The site addressed here on the antagonist protein RsbS poses a problem of mixed chemistry. Its mostly helical surface places aliphatic and aromatic side chains close to acidic ones, so a binder has to cover nonpolar groups without leaving buried charges unpaired. The starting binder is a helical miniprotein of 72 residues. All structures and outcomes described below are computed, and none has been measured.

Target sequence: MRIPILKLQNYLLISIQVELDDKTAIQFQEDLLNQIYKSGAKGVVIDLTSVDIIDSFIAKVLGDVVTMSDLMGAKVVLTGIQPAVAMTLIELGIHMQDVQTALNLEQGLIKLRQELEG

Starting binder sequence: RSKFNIKILKLLIKLFKEAIKNGDYEKAKKTAKVIAKYIKNNIDDKKAFDLTDEKMKSMSFEEILKLFEKFL

This is the structural model for those sequences.
Amino acid sequence: MRIPILKLQNYLLISIQVELDDKTAIQFQEDLLNQIYKSGAKGVVIDLTSVDIIDSFIAKVLGDVVTMSDLMGAKVVLTGIQPAVAMTLIELGIHMQDVQTALNLEQGLIKLRQELEG
Amino acid sequence: RSKFNIKILKLLIKLFKEAIKNGDYEKAKKTAKVIAKYIKNNIDDKKAFDLTDEKMKSMSFEEILKLFEKFL
């Protein structure tokens, strides 16, 4: 099962609509990072609106995605973070100091455009 | 638990080489730290792998690269 990645100009847009098991999360990490590298994307919006809960492994994979995307010059915005997911990310200390958040995918894209262009 | 993905490691090493080639030594240092963390956390070998900031200061980028490439 693969998570689709939509390319829009310098942005990659992802809405996670499937269960995030270990295999799916690892495949998503590989696909996204390769696409950032190939396309030179400057921003990534990852919409978690449909994700009710994550475990510590999935949180680590997401944190690695944010870190590695930043190394490639791509700024990540996480959107639609539900309370249980936010608690897991905070408890694990993953990227919260540098990660941008927004209410939904549209607001995440607006935020990235403002940051990248001003 | 052991979720090593050699494609991710290859990509990170490529980024490290590019930073060195471009003279972006701060990005090279940051990338090396990310690679070291990735190896430590995702390659469950019998050997502990630990590459601290202090240790990297005593190594050339070429030496660090050779160390990382052992895991490919």
């Amino acid at each position: 099962m693969r998570i689709p990645i939509l390319k829009l100009q310098n942005y990659l847009l992802i809405s996670i609509q499937v269960e995030l098991d270990d295999k799916t999360a690892i495949q998503f990490q590989e696909d996204l990072l390769n696409q950032i590298y190939k396309s030179g994307a400057k921003g990534v919006v990852i919409d978690l609106t449909s994700v009710d809960i994550i475990d510590s492994f999935i949180a680590k994979v997401l944190g690695d995605v944010v870190t590695m995307s930043d190394l490639m010059g791509a700024k990540v915005v996480l959107t639609g973070i539900q309370p249980a997911v936010a608690m897991t990310l905070i408890e694990l200390g993953i990227h919260m100091q540098d990660v941008q958040t927004a209410l939904n995918l549209e607001q995440g894209l607006i935020k990235l455009r403002q940051e990248l262009e001003g | 638990r052991s979720k090593f993905n050699i494609k991710i490691l290859k990509l990170l090493i490529k980024l490290f080489k590019e930073a060195i080639k471009n003279g972006d030594y701060e990005k090279a240092k940051k990338t090396a730290k990310v690679i070291a963390k990735y190896i430590k956390n995702n390659i469950d070998d019998k050997k502990a792998f630990d590459l601290t900031d202090e240790k990297m200061k005593s190594m050339s980028f070429e030496e660090i690269l050779k160390l990382f490439e052992k895991f490919l």

In the starting model, the binder's N-terminal loop lies near target F57 and E30. Its first helix runs past target L33, Y37, M68 and M72, and its second helix reaches L71 and K60. Each trial makes one swap in the binder and is compared with the baseline, the best design up to that point.

## Trial 1: N5→E

N5→E, in the N-terminal loop, is predicted to destabilize the complex severely. The original asparagine hydrogen-bonds to target E30, whereas the variant cannot be placed on the target with confidence. A likely reason is that glutamate replaces a hydrogen-bond donor with a negative charge facing another carboxylate. N5 stays.

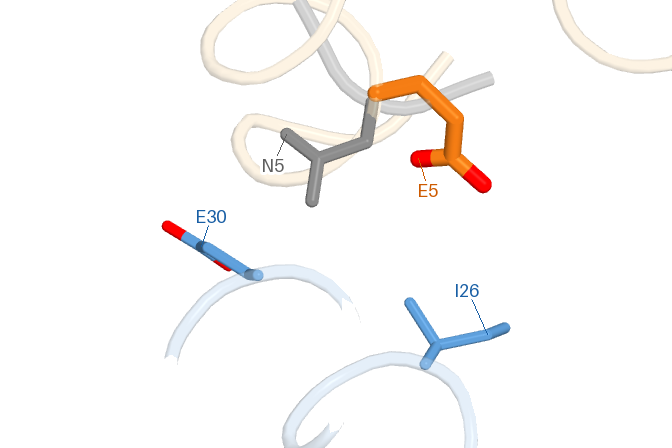
N5→E overlaid on the earlier pose near target I26 and E30, with the old side chain gray, the new one orange and target residues blue. These views use one predicted model apiece and draw its polar contacts as dashes; a bond that most other predictions lack is treated as absent in the text.

## Trial 2: K7→A

K7→A, in the first helix, comes out far behind in the prediction. The lysine lies against target E30 and forms a salt bridge with it. Alanine offers neither the reach nor the charge, which may be why no reliable binding arrangement emerges. The baseline keeps K7.

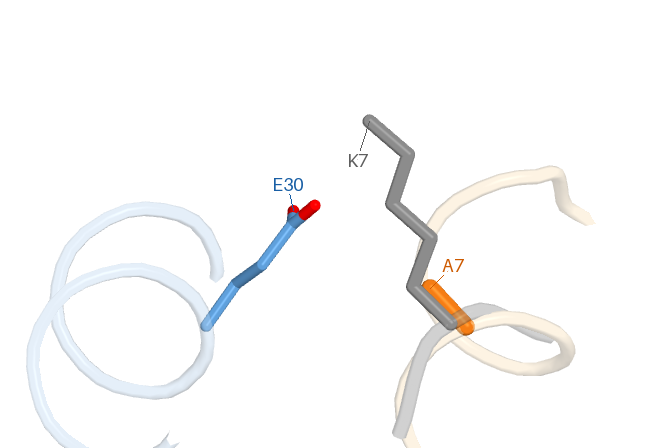
K7→A overlaid on the earlier pose, with target E30.

## Trial 3: T31→Y

With T31→Y in the second helix, the design ranks worse. Threonine only grazes target L71, and the tyrosine variant has no dependable placement. The ring may be too bulky for this spot, although so faint an original contact says little about the cause. The swap is dropped.

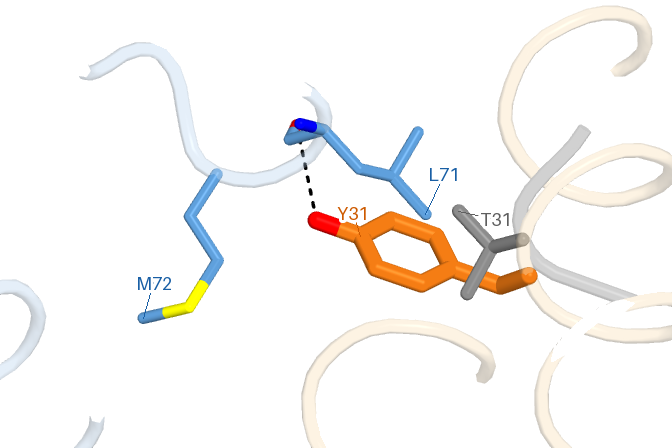
T31→Y beside target L71 and M72.

## Trial 4: K3→Y

K3→Y, in the N-terminal loop, is predicted to stabilize the complex. Lysine rests against target F57, and tyrosine keeps that contact while also reaching I26. A broad aromatic ring plausibly covers these nonpolar side chains better than a thin, charged chain does. Y3 joins the baseline.

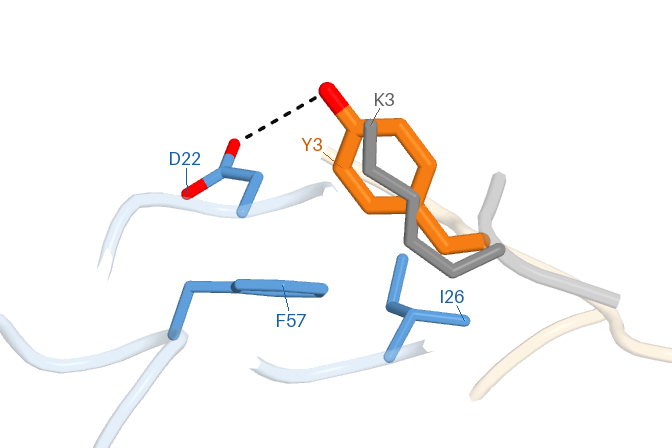
K3→Y with target D22, I26 and F57.

## Trial 5: K7→I

K7→I, in the first helix, leaves the design much less likely to bind, by the model. The lysine's contact and salt bridge with target E30 give way to an uncertain placement of the whole binder. Since isoleucine fares poorly just as alanine does, nonpolar bulk seems to be no substitute for a long, positive side chain beside this glutamate. K7 is retained.

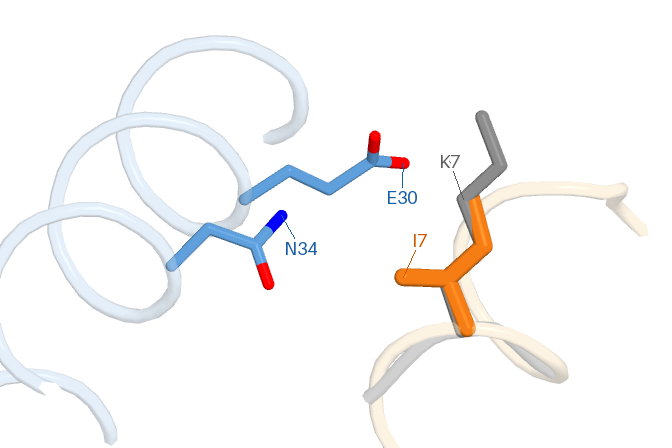
K7→I overlaid on the earlier pose, with target E30 and N34.

## Trial 6: M56→L

M56→L, in the fourth helix, is predicted to be neutral. Neither residue makes lasting contact with the target, as fits a conservative change away from the interface. The salt bridge from binder K7 to target E30 disappears in this model without an evident penalty, so that particular pairing may not be the whole of the lysine's value. The baseline is unchanged.

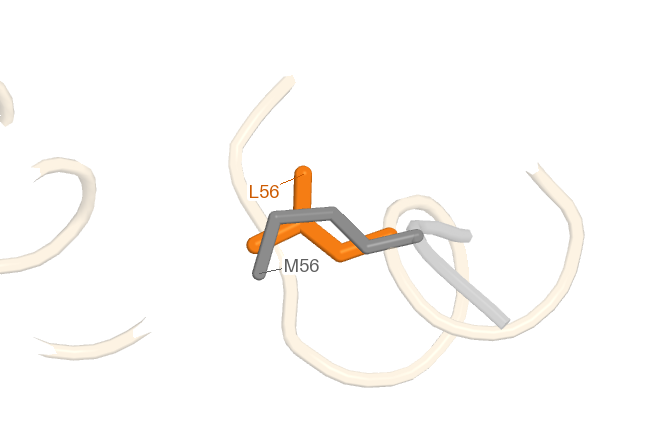
M56→L, with no target residue close enough to be drawn.

## Trial 7: R1→V

R1→V, at the N-terminus, comes out behind in the prediction. In the baseline, arginine lies against target D22 and F57 and forms salt bridges with D22 and D55. Valine does not stay in touch with the target, and binder Y3 also loses its contact with I26. The arginine appears to tether the loop to an acidic patch, helping to position the nearby tyrosine. R1 stays.

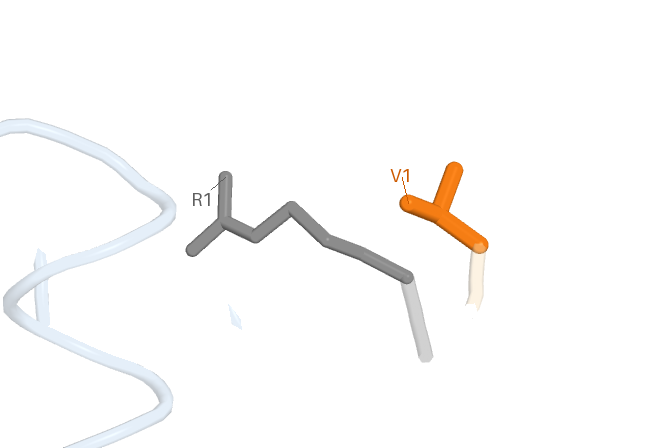
R1→V with the old binder overlaid on the new pose and no target residue near enough to show.

## Trial 8: Y3→N

Y3→N, in the N-terminal loop, ranks worse. Asparagine still touches target F57 but no longer reaches I26, much like the original lysine. Of the residues tried here, only tyrosine spans both, which supports the view that a large ring suits this nonpolar patch. Y3 is kept.

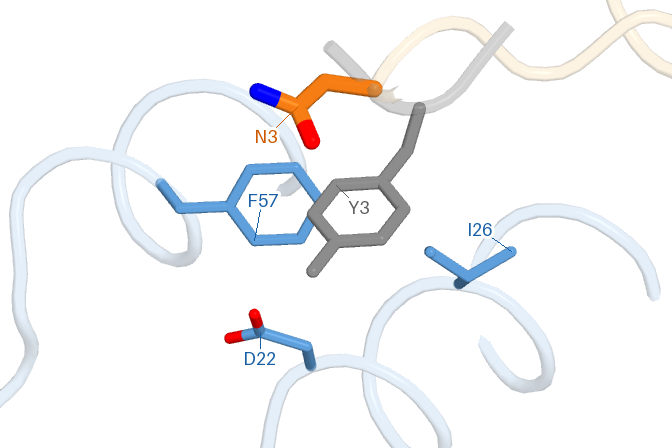
Y3→N with target D22, I26 and F57.

## Trial 9: R1→L

R1→L, at the N-terminus, is predicted to be strongly deleterious. Leucine preserves neither the arginine's salt bridges to target D22 and D55 nor its contact with F57, and the binder settles in a different position. Binder Y3 comes away from I26 and F57, and N5 loses its hydrogen bond to E30. Binder F4 now meets I26, but this evidently does not compensate. The loop's arrangement seems to depend on its charged end, and the swap is discarded.

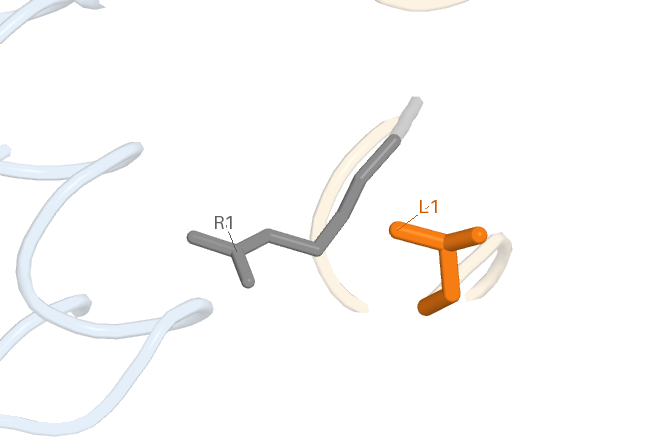
R1→L with the old binder overlaid on the new pose and no target residue within drawing distance.

## Trial 10: R1→S

R1→S, at the N-terminus, ranks far worse. With the arginine's links to target D22, D55 and F57 gone, the model finds no convincing way to seat the binder. A small polar residue thus serves no better than the nonpolar ones, suggesting that the position needs length and positive charge. R1 remains in the baseline.

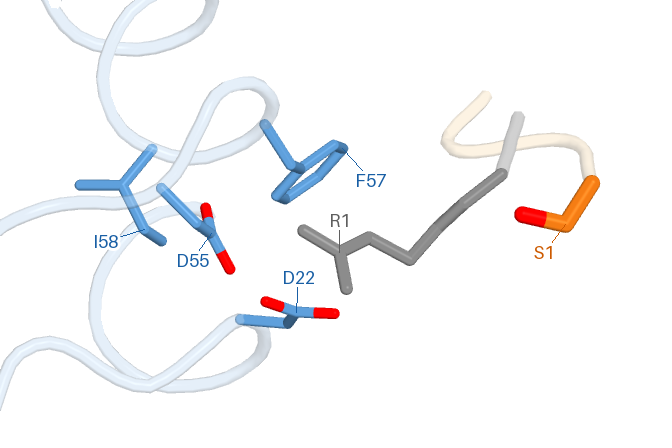
R1→S overlaid on the earlier pose, with target D22, D55, F57 and I58.

## Trial 11: L11→Q

L11→Q, in the first helix, is predicted to destabilize the complex. Leucine nestles among target L33, Y37 and M72. Glutamine keeps the L33 contact and adds a hydrogen bond to that residue's backbone, but gives up Y37 and M72. Further along the helix, binder L15 and E18 also lose touch with Y37, including the hydrogen bond from E18. The new polar bond probably cannot repay the loss of hydrophobic burial, and L11 is retained.

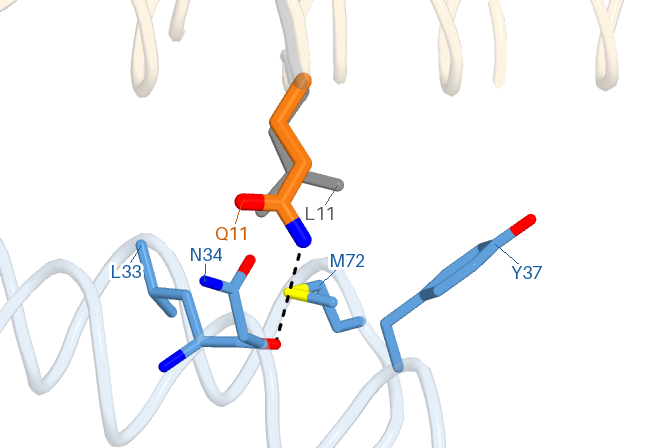
L11→Q among target L33, N34, Y37 and M72.

## Trial 12: L15→A

L15→A, in the first helix, comes out ahead in the prediction. Leucine sits against target Y37 and M72, whereas alanine merely brushes L71 and M72. Binder E18 loses its contact and hydrogen bond with Y37, but binder I8 gains a contact with L33 and K27 gains one with L71. One reading is that removing bulk lets both helices seat more snugly, so that the gains arise away from the swap itself. A15 is carried forward alongside Y3.

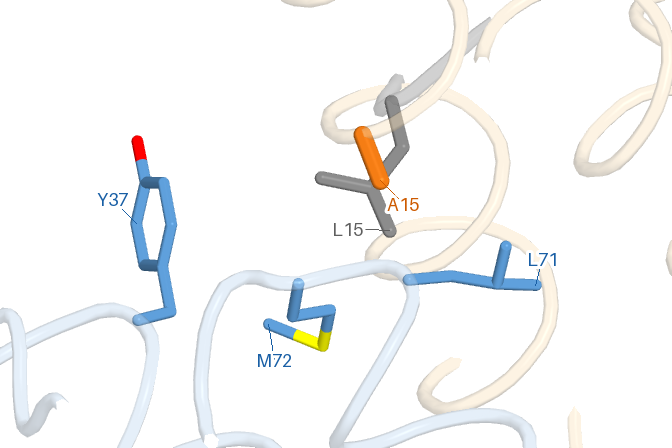
L15→A with target Y37, L71 and M72.

## Trial 13: N5→S

N5→S, in the N-terminal loop, makes the design more likely to bind, by the model. Serine preserves the hydrogen bond to target E30 and also fits closely against that residue. Binder K7 loses its salt bridge to E30, though it stays in contact. Taken with the glutamate variant, this suggests that the position prefers a compact, uncharged donor that can approach the carboxylate. S5 enters the baseline.

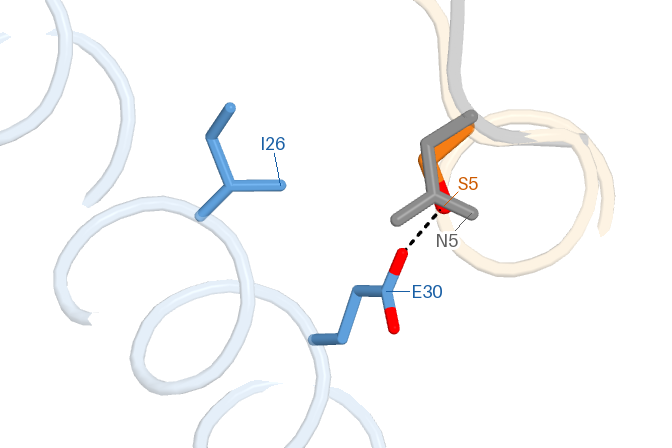
N5→S with target I26 and E30.

## Trial 14: K27→R

K27→R, in the second helix, ranks about level with the baseline. Lysine lies along target L71 and hydrogen-bonds to its backbone. Arginine bonds to the backbone of both D70 and L71 but loses the close fit against L71. The gain and loss may cancel, and K27 is kept.

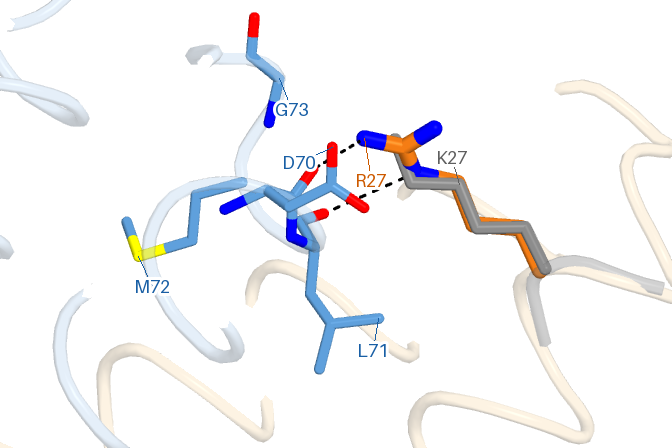
K27→R with target D70, L71, M72 and G73.

## Trial 15: K7→I

K7→I, in the first helix and now on the baseline carrying A15 and S5, is predicted to be highly deleterious. The lysine here touches target E30 without a salt bridge, yet replacing it again leaves the binder's position unresolved. The contacts do not fully explain so large a penalty. Lysine's flexible reach, or the looser attraction of its charge to the acidic surface, may be what counts. K7 stays.

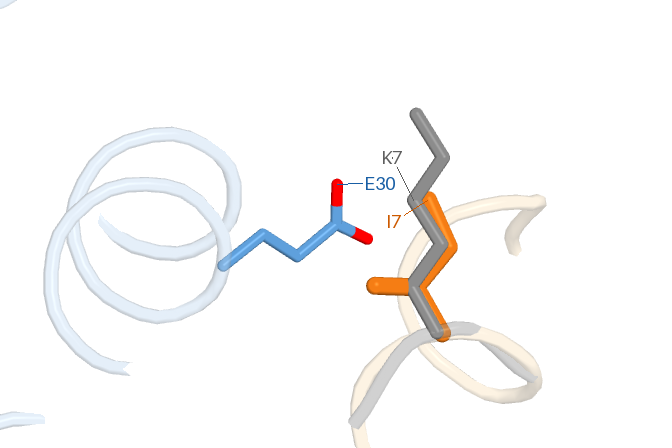
K7→I overlaid on the earlier pose beside target E30.

## Trial 16: T31→I

T31→I, in the second helix, is predicted to make no appreciable difference. Threonine now rests against target L71, and isoleucine does the same. Both are compact and branched at the β-carbon, which may explain why this exchange is tolerated while tyrosine, on the starting design, is not. The baseline keeps T31.

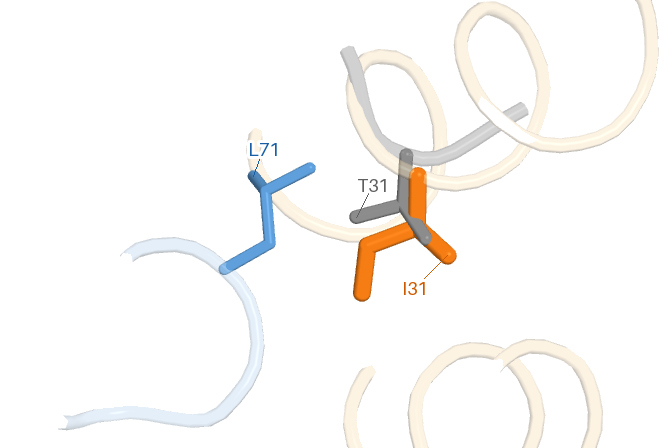
T31→I beside target L71.

## The resulting design

The best design overall is K3→Y/N5→S/L15→A. It ranks far better than the starting binder, and its interface is predicted with confidence.

Final binder sequence: RSYFSIKILKLLIKAFKEAIKNGDYEKAKKTAKVIAKYIKNNIDDKKAFDLTDEKMKSMSFEEILKLFEKFL

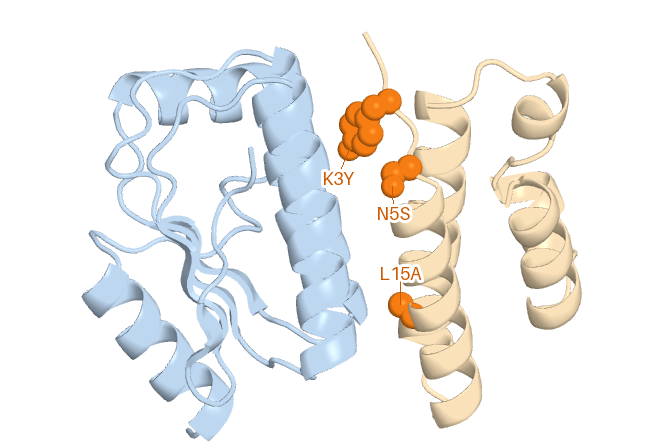
The whole final complex, with the target pale blue, the binder pale orange and the side chains that differ from the start shown as orange spheres.

## What the target wants

The predictions favor an N-terminal loop matched residue by residue to the target. Binder position 1 calls for arginine to pair with target D22 and D55, and position 3 for a large ring, tyrosine here, across I26 and F57. Target E30 is best met by a small hydrogen-bond donor at position 5 and a lysine at position 7, with or without a direct salt bridge.

At the center, the predictions favor a hydrophobic side chain at binder position 11, where leucine contacts target L33, N34, Y37 and M72, and a small one at position 15. Binder I8, L12, V34 and Y38 gather around target M68, K14 lies against Y37, and K30 forms a salt bridge with D70, although no trial tests these positions. Near target L71, either lysine or arginine is tolerated at binder position 27, and either threonine or isoleucine at position 31.

The changes to avoid, by the model, are shorter, uncharged residues at positions 1 and 7, a negative charge at position 5, a small polar residue at position 3, a polar amide at position 11, and a bulky side chain such as leucine at position 15 or tyrosine at position 31.